# Reading mutations at a minibinder interface

The target is an HD domain-containing protein from Dothideomycetes, possibly a single domain of it. The binder is a 63-residue minibinder.

Target sequence: MSSIESSSELPVRLLCGVTIPDTALVSAALDSAKSVSTDYTHNHIVRSLLLGFIIADKLPHTQSRDREAHAIAAILHDTGFPIGHPPHSAVLSSDKRFEVDGANCARDFLKKHGKLGEWDKHRLQLVWDAIALHTIGTIVFEKEPEVQATACGIWADFQGPDRVPGGVLTWEEYNACVRVRINDMF

Starting binder sequence: MKFDMNVIFDEFFEENGLTKEEADKVFKLAQKEFEERSKKEPQTPPQFFMILVKHAFKELAKR

Structure prediction before any mutation:
Amino acid sequence: MSSIESSSELPVRLLCGVTIPDTALVSAALDSAKSVSTDYTHNHIVRSLLLGFIIADKLPHTQSRDREAHAIAAILHDTGFPIGHPPHSAVLSSDKRFEVDGANCARDFLKKHGKLGEWDKHRLQLVWDAIALHTIGTIVFEKEPEVQATACGIWADFQGPDRVPGGVLTWEEYNACVRVRINDMF
Amino acid sequence: MKFDMNVIFDEFFEENGLTKEEADKVFKLAQKEFEERSKKEPQTPPQFFMILVKHAFKELAKR
């Protein structure tokens, strides 16, 4: 039956108590990010992913977001960060913000690895915006749910649960995520 | 429970081999610069980390 085999629901897995998409594309993004990241940076992007899903699943305006796009943006958001990965730095620009380099890398990743027909211009732009804007608080929270969700997770990793909107992130959830280590996940 | 910014960044400092004394210095320098930038335009938690990283590698370069 084609609707079951072509299911509109993405495969998922449980990671540190958080349900996240478990598609081939998400797996490829994790591999790509790991290949250019130090251990700290890799652990940070995974925590950002997990924290972002916890927060966004609890807020009404982000609950029904494009979960795969959110996951890809969170995973790839620091691939433009030059410190600590010399082999990757050869493809980064000398004149753009690291957020823009990361957004461009994610767009290239999606064009290479995304299924034909699944990544239209709008969907690509969601990921690009989420990465390019994640450090810009006066803009990022005016954007689409996927963009906001990505920033929420990234910010939570640096600021803790007390400043998360709506108080929706508990210390128990936060502490479970801050124990993420590269060997624990991959 | 009180949030402690130093605890959050300990993993980064350990990965890069900063001593506790160096990490404390770097954190204070980053706080000062973050505060100075905030006078001109709003600053964000990931922007604080970018400043922290800059100061960390400047300290390591002095060795």
């Amino acid at each position: 039956m084609s609707s079951i085999e072509s299911s509109s629901e993405l495969p998922v897995r449980l990671l540190c108590g958080v349900t996240i998409p478990d598609t081939a594309l998400v797996s490829a993004a994790l591999d790509s990010a790991k290949s250019v990241s130090t251990d700290y940076t890799h652990n940070h992007i995974v925590r950002s992913l997990l924290l972002g899903f916890i927060i966004a699943d609890k807020l009404p305006h982000t609950q029904s977001r494009d979960r795969e796009a959110h996951a890809i943006a969170a995973i790839l958001h620091d691939t433009g960060f030059p410190i600590g990965h010399p082999p990757h730095s050869a493809v980064l620009s000398s004149d753009k913000r690291f957020e823009v380099d990361g957004a461009n890398c994610a767009r290239d990743f999606l064009k290479k690895h995304g299924k034909l027909g699944e990544w239209d211009k709008h969907r690509l732009q969601l990921v690009w915006d989420a990465i390019a804007l994640h450090t810009i608080g006066t803009i990022v929270f005016e954007k689409e749910p996927e963009v906001q969700a990505t920033a929420c997770g990234i910010w939570a990793d640096f600021q803790g649960p007390d400043r998360v909107p709506g108080g929706v992130l508990t210390w128990e959830e936060y502490n479970a995520c801050v124990r993420v280590r590269i060997n624990d996940m991959f | 429970m009180k949030f402690d910014m130093n605890v959050i960044f300990d993993e980064f400092f350990e990965e890069n081999g900063l001593t506790k004394e160096e990490a404390d210095k770097v954190f204070k320098l980053a706080q000062k610069e973050f505060e100075e930038r905030s006078k001109k335009e709003p600053q964000t938690p990931p922007q604080f980390f970018m400043i922290l990283v800059k100061h960390a590698f400047k300290e390591l370069a002095k060795r």

The target site combines aromatic residues (Y40, F81, F98, W155, F158) and aliphatic I83 with polar and charged groups, including T38, D39, N43, R47, H134 and T135. The binder meets it mainly through helix 1, helix 3 and the loops leading into them.

Every structure and outcome here is a computed prediction, with no laboratory measurement behind it. All mutations are in the binder. Each mutant is made from, and compared with, the best design so far, called the incumbent.

## 1. F57L

Problem: What does F57L do in helix 3?

Solution: Predicted affinity is about the same, and the starting design stays the incumbent. Leucine rests against target I83 just as phenylalanine does, which suggests that this hydrophobic contact needs no aromatic ring.

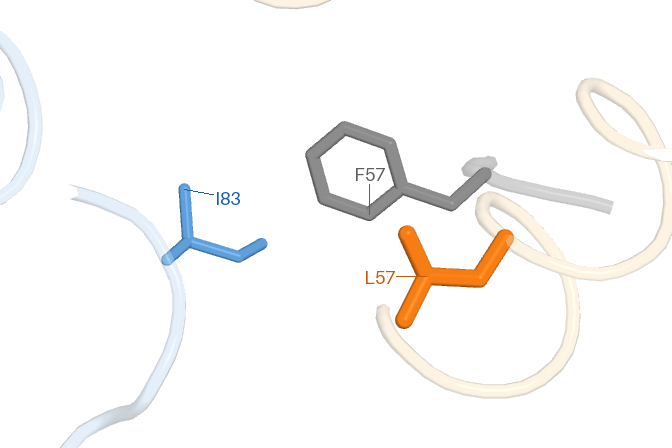
F57L beside target I83, with the old side chain in gray, the new one in orange and target residues in blue. Only one of the repeated predictions is pictured each time, with dashes for its possible hydrogen bonds; the text goes by what most predictions agree on, which may be fewer bonds.

## 2. P46G

Problem: How does P46G, early in helix 3, affect the design?

Solution: The mutant is predicted to bind far worse and is dropped. Proline nestles among target H134, T135, W155 and F158, whereas the glycine mutant has no reliable placement. Losing the ring probably removes both a snug fit and backbone rigidity.

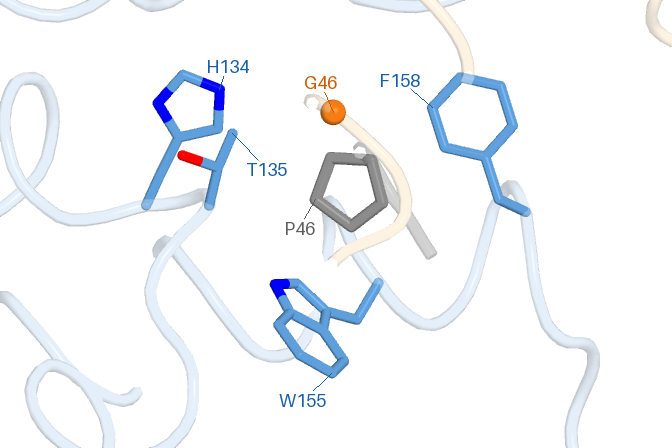
P46G with target H134, T135, W155 and F158.

## 3. F12T

Problem: What follows from F12T in helix 1?

Solution: The mutant is expected to be a far weaker binder, so the incumbent stands. F12 lies against target Y40, and with threonine the binding arrangement becomes uncertain. A short, polar side chain is probably a poor partner for the tyrosine ring.

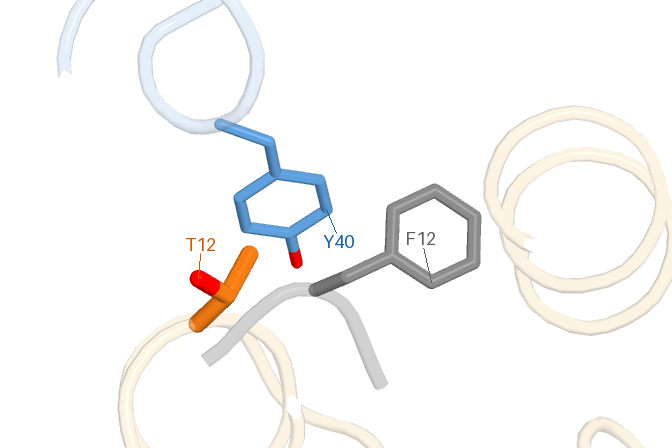
F12T with target Y40.

## 4. M5N, F9E, P45R and V53A

Problem: How do M5N, F9E, P45R and V53A fare together?

Solution: They underperform badly in silico and are discarded. In the incumbent, M5 grazes target F158, F9 leans on it, P45 meets target W155, F158 and Q159, and V53 touches target F81 and I83. No dependable complex emerges for the mutant. Placing charges against aromatic surfaces may be costly, but no single mutation can be blamed.

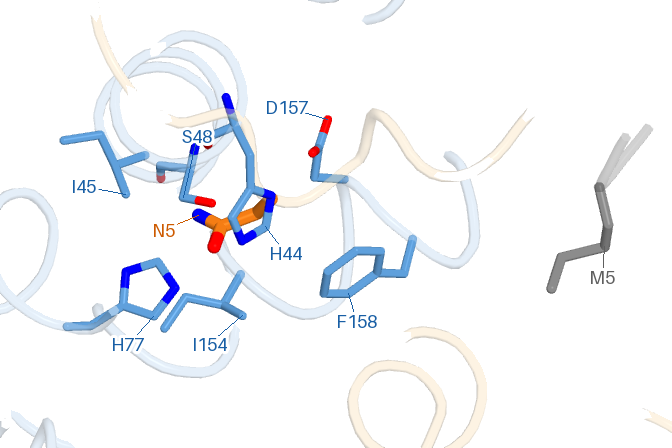
M5N, with the mutant laid onto the incumbent's pose, near target residues including H44, I154, D157 and F158.

## 5. F49W

Problem: What is the effect of F49W in helix 3?

Solution: Predicted affinity is far lower, and F49 stays. Phenylalanine sits among target Y40, F81 and F158, while the tryptophan mutant cannot be positioned with confidence. The larger ring system may not fit this aromatic cluster.

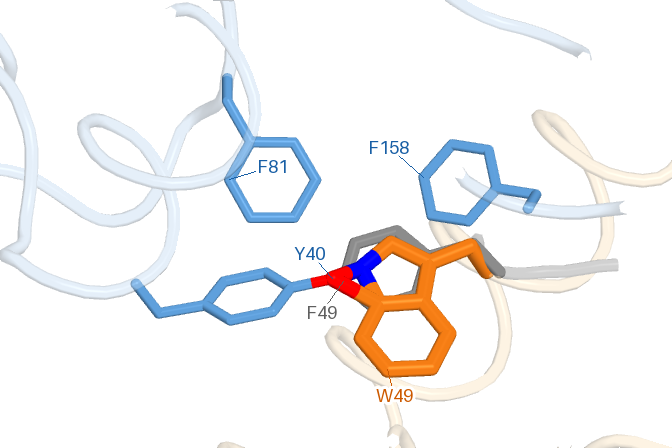
F49W with target Y40, F81 and F158.

## 6. T44S

Problem: What happens with T44S, in the loop before helix 3?

Solution: The mutant outperforms the incumbent in silico and replaces it. Serine keeps threonine's hydrogen bond to the backbone of target T135 and its contact with target W155. Elsewhere, binder M1 gains contact with target N175, and binder Q47 loses its hydrogen bond to the T135 backbone. Shedding a methyl group may ease the fit, though the contacts give no clear explanation.

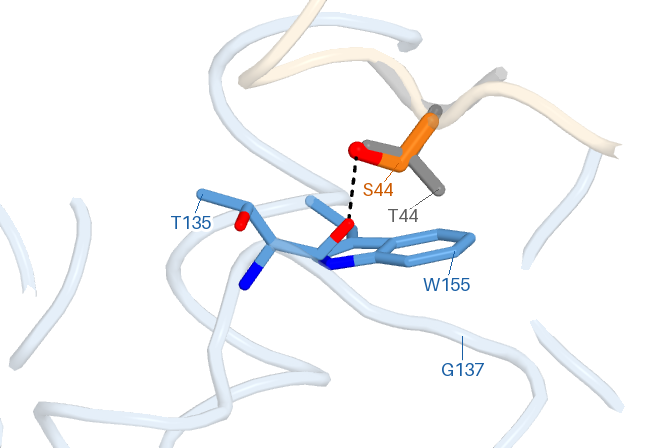
T44S with target T135, G137 and W155.

## 7. E11R, E15N, P45I and F49V

Problem: What comes of combining E11R, E15N, P45I and F49V?

Solution: The mutant is predicted to bind far worse, leaving the T44S design as incumbent. Binder E11 normally forms a salt bridge with target R47, and E15 hydrogen-bonds to target T38 and the backbone of D39 and Y40. P45 and F49 supply packing against target aromatics. With all of these altered, no trustworthy pose remains, and their separate effects cannot be told apart.

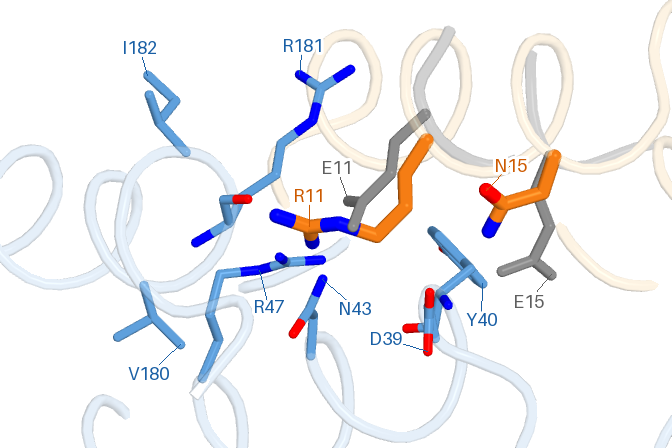
E11R and E15N, with the mutant laid onto the incumbent's pose, near target residues including D39, Y40, N43 and R47.

## 8. F3M

Problem: How does F3M, in the N-terminal loop, change things?

Solution: This mutant is expected to be a much weaker binder and is set aside. Phenylalanine contacts target Q159, G160, W171 and Y174, but methionine lies by target N175 and V178. Binder M5 and I8 pick up target Y174 and V178 respectively, while M1 leaves N175. The rigid ring may hold this end of the binder in a better arrangement.

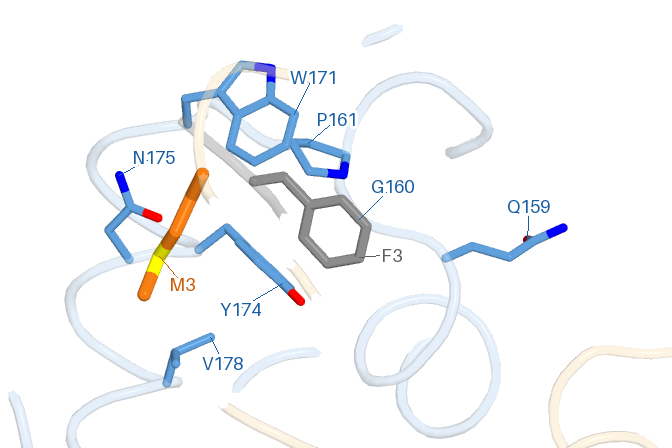
F3M among target residues including Q159, G160, W171, Y174, N175 and V178.

## 9. I8V, F13L, R37E and F57L

Problem: How does the binder respond to I8V, F13L, R37E and F57L together?

Solution: Predicted affinity is higher, and all four mutations enter the incumbent. I8 only brushes the target, whereas V8 settles against target Y40, D157 and F158. Positions 13 and 37 make no lasting target contact before or after, and L57 keeps target I83.

The N-terminal region also rearranges. Binder N6 gains a hydrogen bond to the backbone of target F158, V7 reaches target V178, M1 moves from target N175 to R163, and F3 gives up target G160 and W171. Closer seating of helix 1 is a plausible reason for the gain, but the credit belongs to the combination.

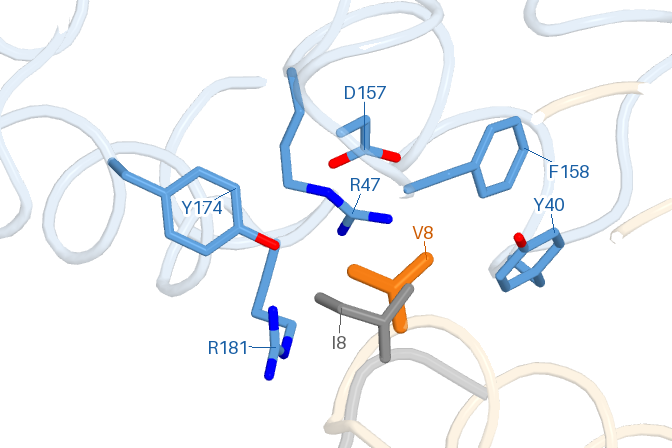
I8V with target residues including Y40, D157 and F158.

## 10. M5R

Problem: What does M5R do in the N-terminal loop?

Solution: The mutant is predicted to bind better and becomes the incumbent. Neither methionine nor arginine holds a steady contact with the target here, so the contacts do not explain the gain. A charged side chain may simply suit a position left open to water.

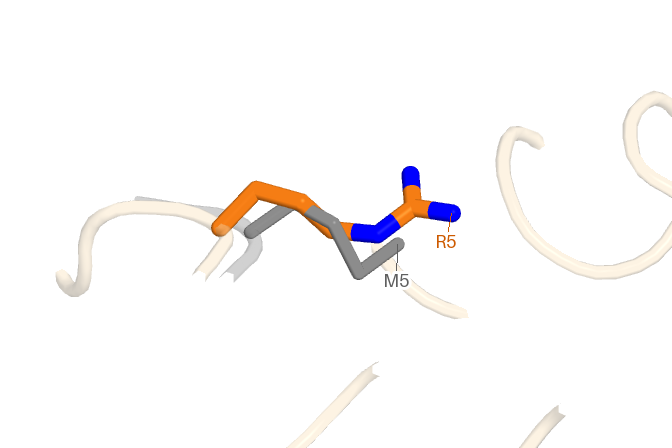
M5R, with no target residue close enough to be drawn.

## 11. E11R

Problem: How does E11R in helix 1 fare alone?

Solution: It underperforms by a wide margin in silico, so E11 is retained. Glutamate hydrogen-bonds to target N43 and pairs with target R47. Arginine keeps the contact with target Y40 and hydrogen-bonds to the backbone of target V178, but brings positive charge near target R47 and R181. Binder E15 also loses its bonds to target T38 and the D39 backbone. Turning attraction into repulsion is the likely cause.

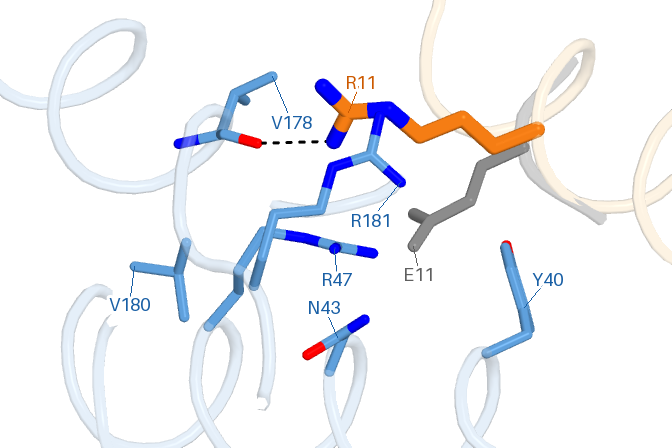
E11R with target residues including Y40, N43, R47, V178 and R181.

## 12. M1R, F12M, P46E and M50K

Problem: What results from M1R, F12M, P46E and M50K together?

Solution: Predicted affinity is much lower, and none is kept. R1 loses methionine's contact with target R163, and M12 keeps target Y40 but not I83. E46 hydrogen-bonds to target H134, yet leaves T135 and W155 and approaches the like-charged target D78. K50 puts a charged side chain by target F81, P82 and F98. The binder shifts, and its V8 and E11 part from Y40. Charges in a hydrophobic patch may contribute, although this mutant isolates no cause.

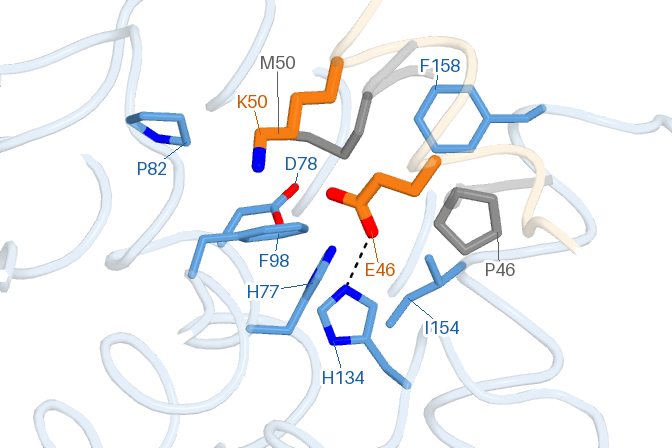
P46E and M50K with target residues including D78, P82, F98, H134 and F158.

## 13. F49I

Problem: What effect does F49I have in helix 3?

Solution: The mutant is expected to be a far weaker binder, and the incumbent holds. Isoleucine retains target F158 but no longer reaches target Y40 or F81. Taken with F49W, this suggests that the cluster needs phenylalanine's size and flat shape, and that being hydrophobic is not enough.

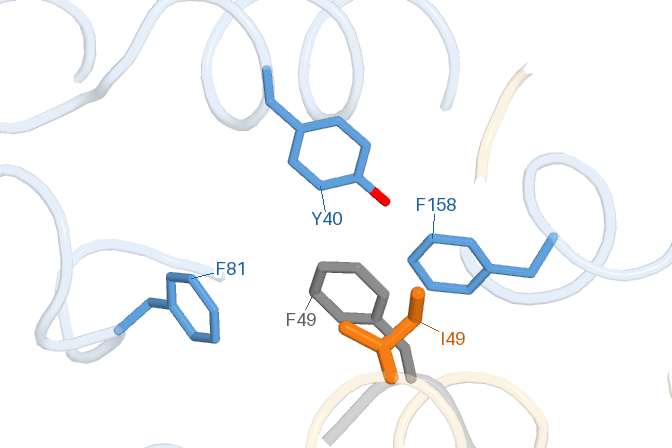
F49I with target Y40, F81 and F158.

## 14. V8L, F12M, Q47D and V53I

Problem: How does the set V8L, F12M, Q47D and V53I perform?

Solution: It is predicted to bind much worse and is not carried forward. In the incumbent, V8 and F12 both adjoin target Y40, binder Q47 touches target T135, and V53 meets target F81. The mutant finds no convincing pose. Even mostly conservative swaps may spoil a close fit, but the responsible mutation is unknown.

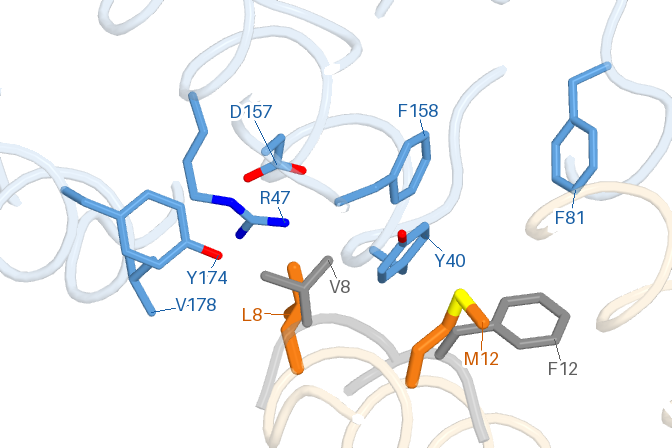
V8L and F12M, with the mutant laid onto the incumbent's pose, near target residues including Y40, F81, D157 and F158.

## 15. F12L

Problem: What does F12L do in helix 1?

Solution: Predicted affinity is lower, so F12 remains. Phenylalanine spans target Y40 and I83, while leucine touches only Y40. The setback is milder than with F12T in the starting design, suggesting that hydrophobic bulk helps and the ring's reach helps further.

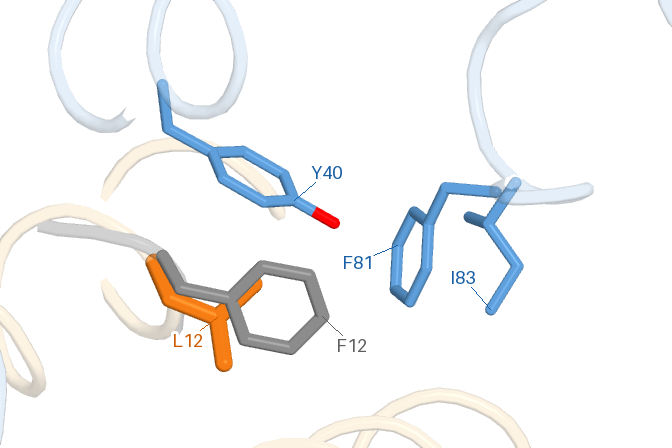
F12L with target Y40, F81 and I83.

## 16. F3K, N6D, P46K and F49Y

Problem: What is the outcome of F3K, N6D, P46K and F49Y together?

Solution: The mutant underperforms heavily in silico and is discarded. The mutations alter F3 beside target Q159, the N6 hydrogen bond to the backbone of target F158, and the close packing of P46 and F49. The complex can no longer be modelled reliably. Added polarity at packed positions could be responsible, but F49Y, for example, cannot be judged separately.

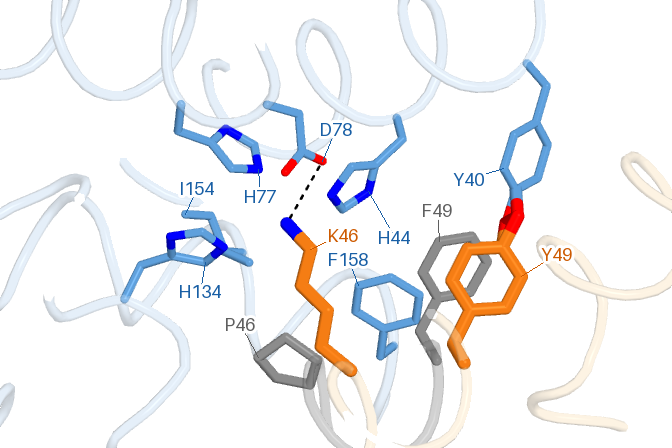
P46K and F49Y, with the mutant laid onto the incumbent's pose, near target residues including Y40, D78, H134 and F158.

## 17. V7L

Problem: How does V7L in helix 1 compare?

Solution: Predicted affinity is essentially unchanged, and the incumbent keeps V7. Valine skims target V178, and the longer leucine makes fuller contact. Extra packing at this spot appears to add little.

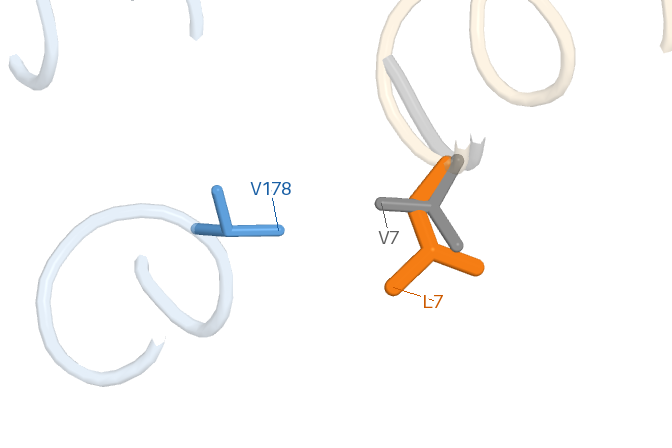
V7L with target V178.

## 18. S44Q

Problem: What follows from S44Q, in the loop before helix 3?

Solution: The mutant is expected to be a far weaker binder, so S44 stays. Glutamine touches target G137 and W155 but loses the hydrogen bond to the backbone of target T135, which binder Q47 regains. Binder P46 loses target H134 and F158, and P42 loses target T138. The long side chain probably displaces this turn, which serine or threonine can hold close.

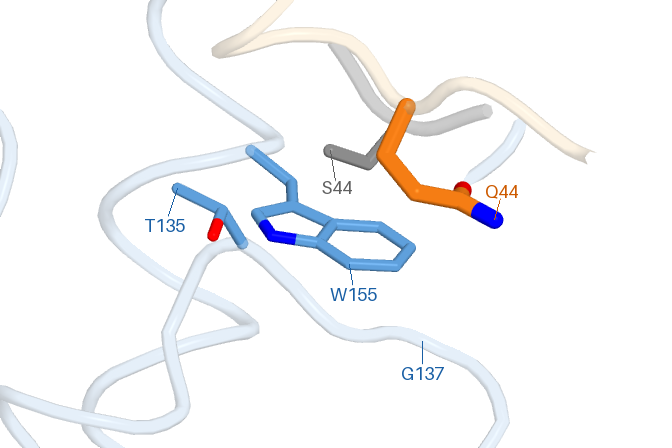
S44Q with target T135, G137 and W155.

## The best design

The best design is mutant 10, carrying M5R, I8V, F13L, R37E, T44S and F57L. It is predicted to bind far better than the starting design, and its interface is modelled with confidence.

Final binder sequence: MKFDRNVVFDEFLEENGLTKEEADKVFKLAQKEFEEESKKEPQSPPQFFMILVKHALKELAKR

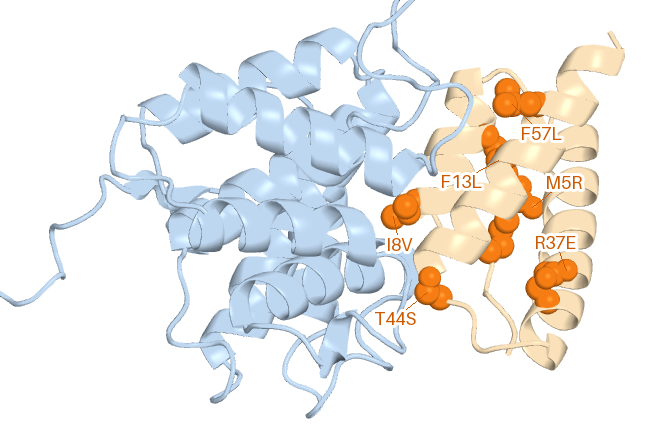
The whole final complex, with the target in pale blue, the binder in pale orange and side chains that differ from the start as orange spheres.

## What this target wants from a binder

The predictions favor a closely fitted hydrophobic core. Binder F49 sits among target Y40, F81 and F158, F12 spans target Y40 and I83, and P46 fits against target H134, T135, W155 and F158. Binder V8, F9, P45, M50 and V53 surround this core, though their individual contributions are not isolated. Near the N terminus, phenylalanine is favored over methionine at position 3.

Among the polar positions, the predictions favor glutamate at 11, opposite target R47, and a small hydroxyl side chain at 44, preferably serine, to bond with the backbone of target T135. Binder E15 and N6 supply further hydrogen bonds. Positions 7 and 57 accept modest hydrophobic swaps, and arginine is favored over methionine at position 5.

The predictions argue against positive charge at 11, glycine at 46, a long side chain at 44, and exchanging phenylalanine at 12 or 49 for something smaller or, at 49, bulkier.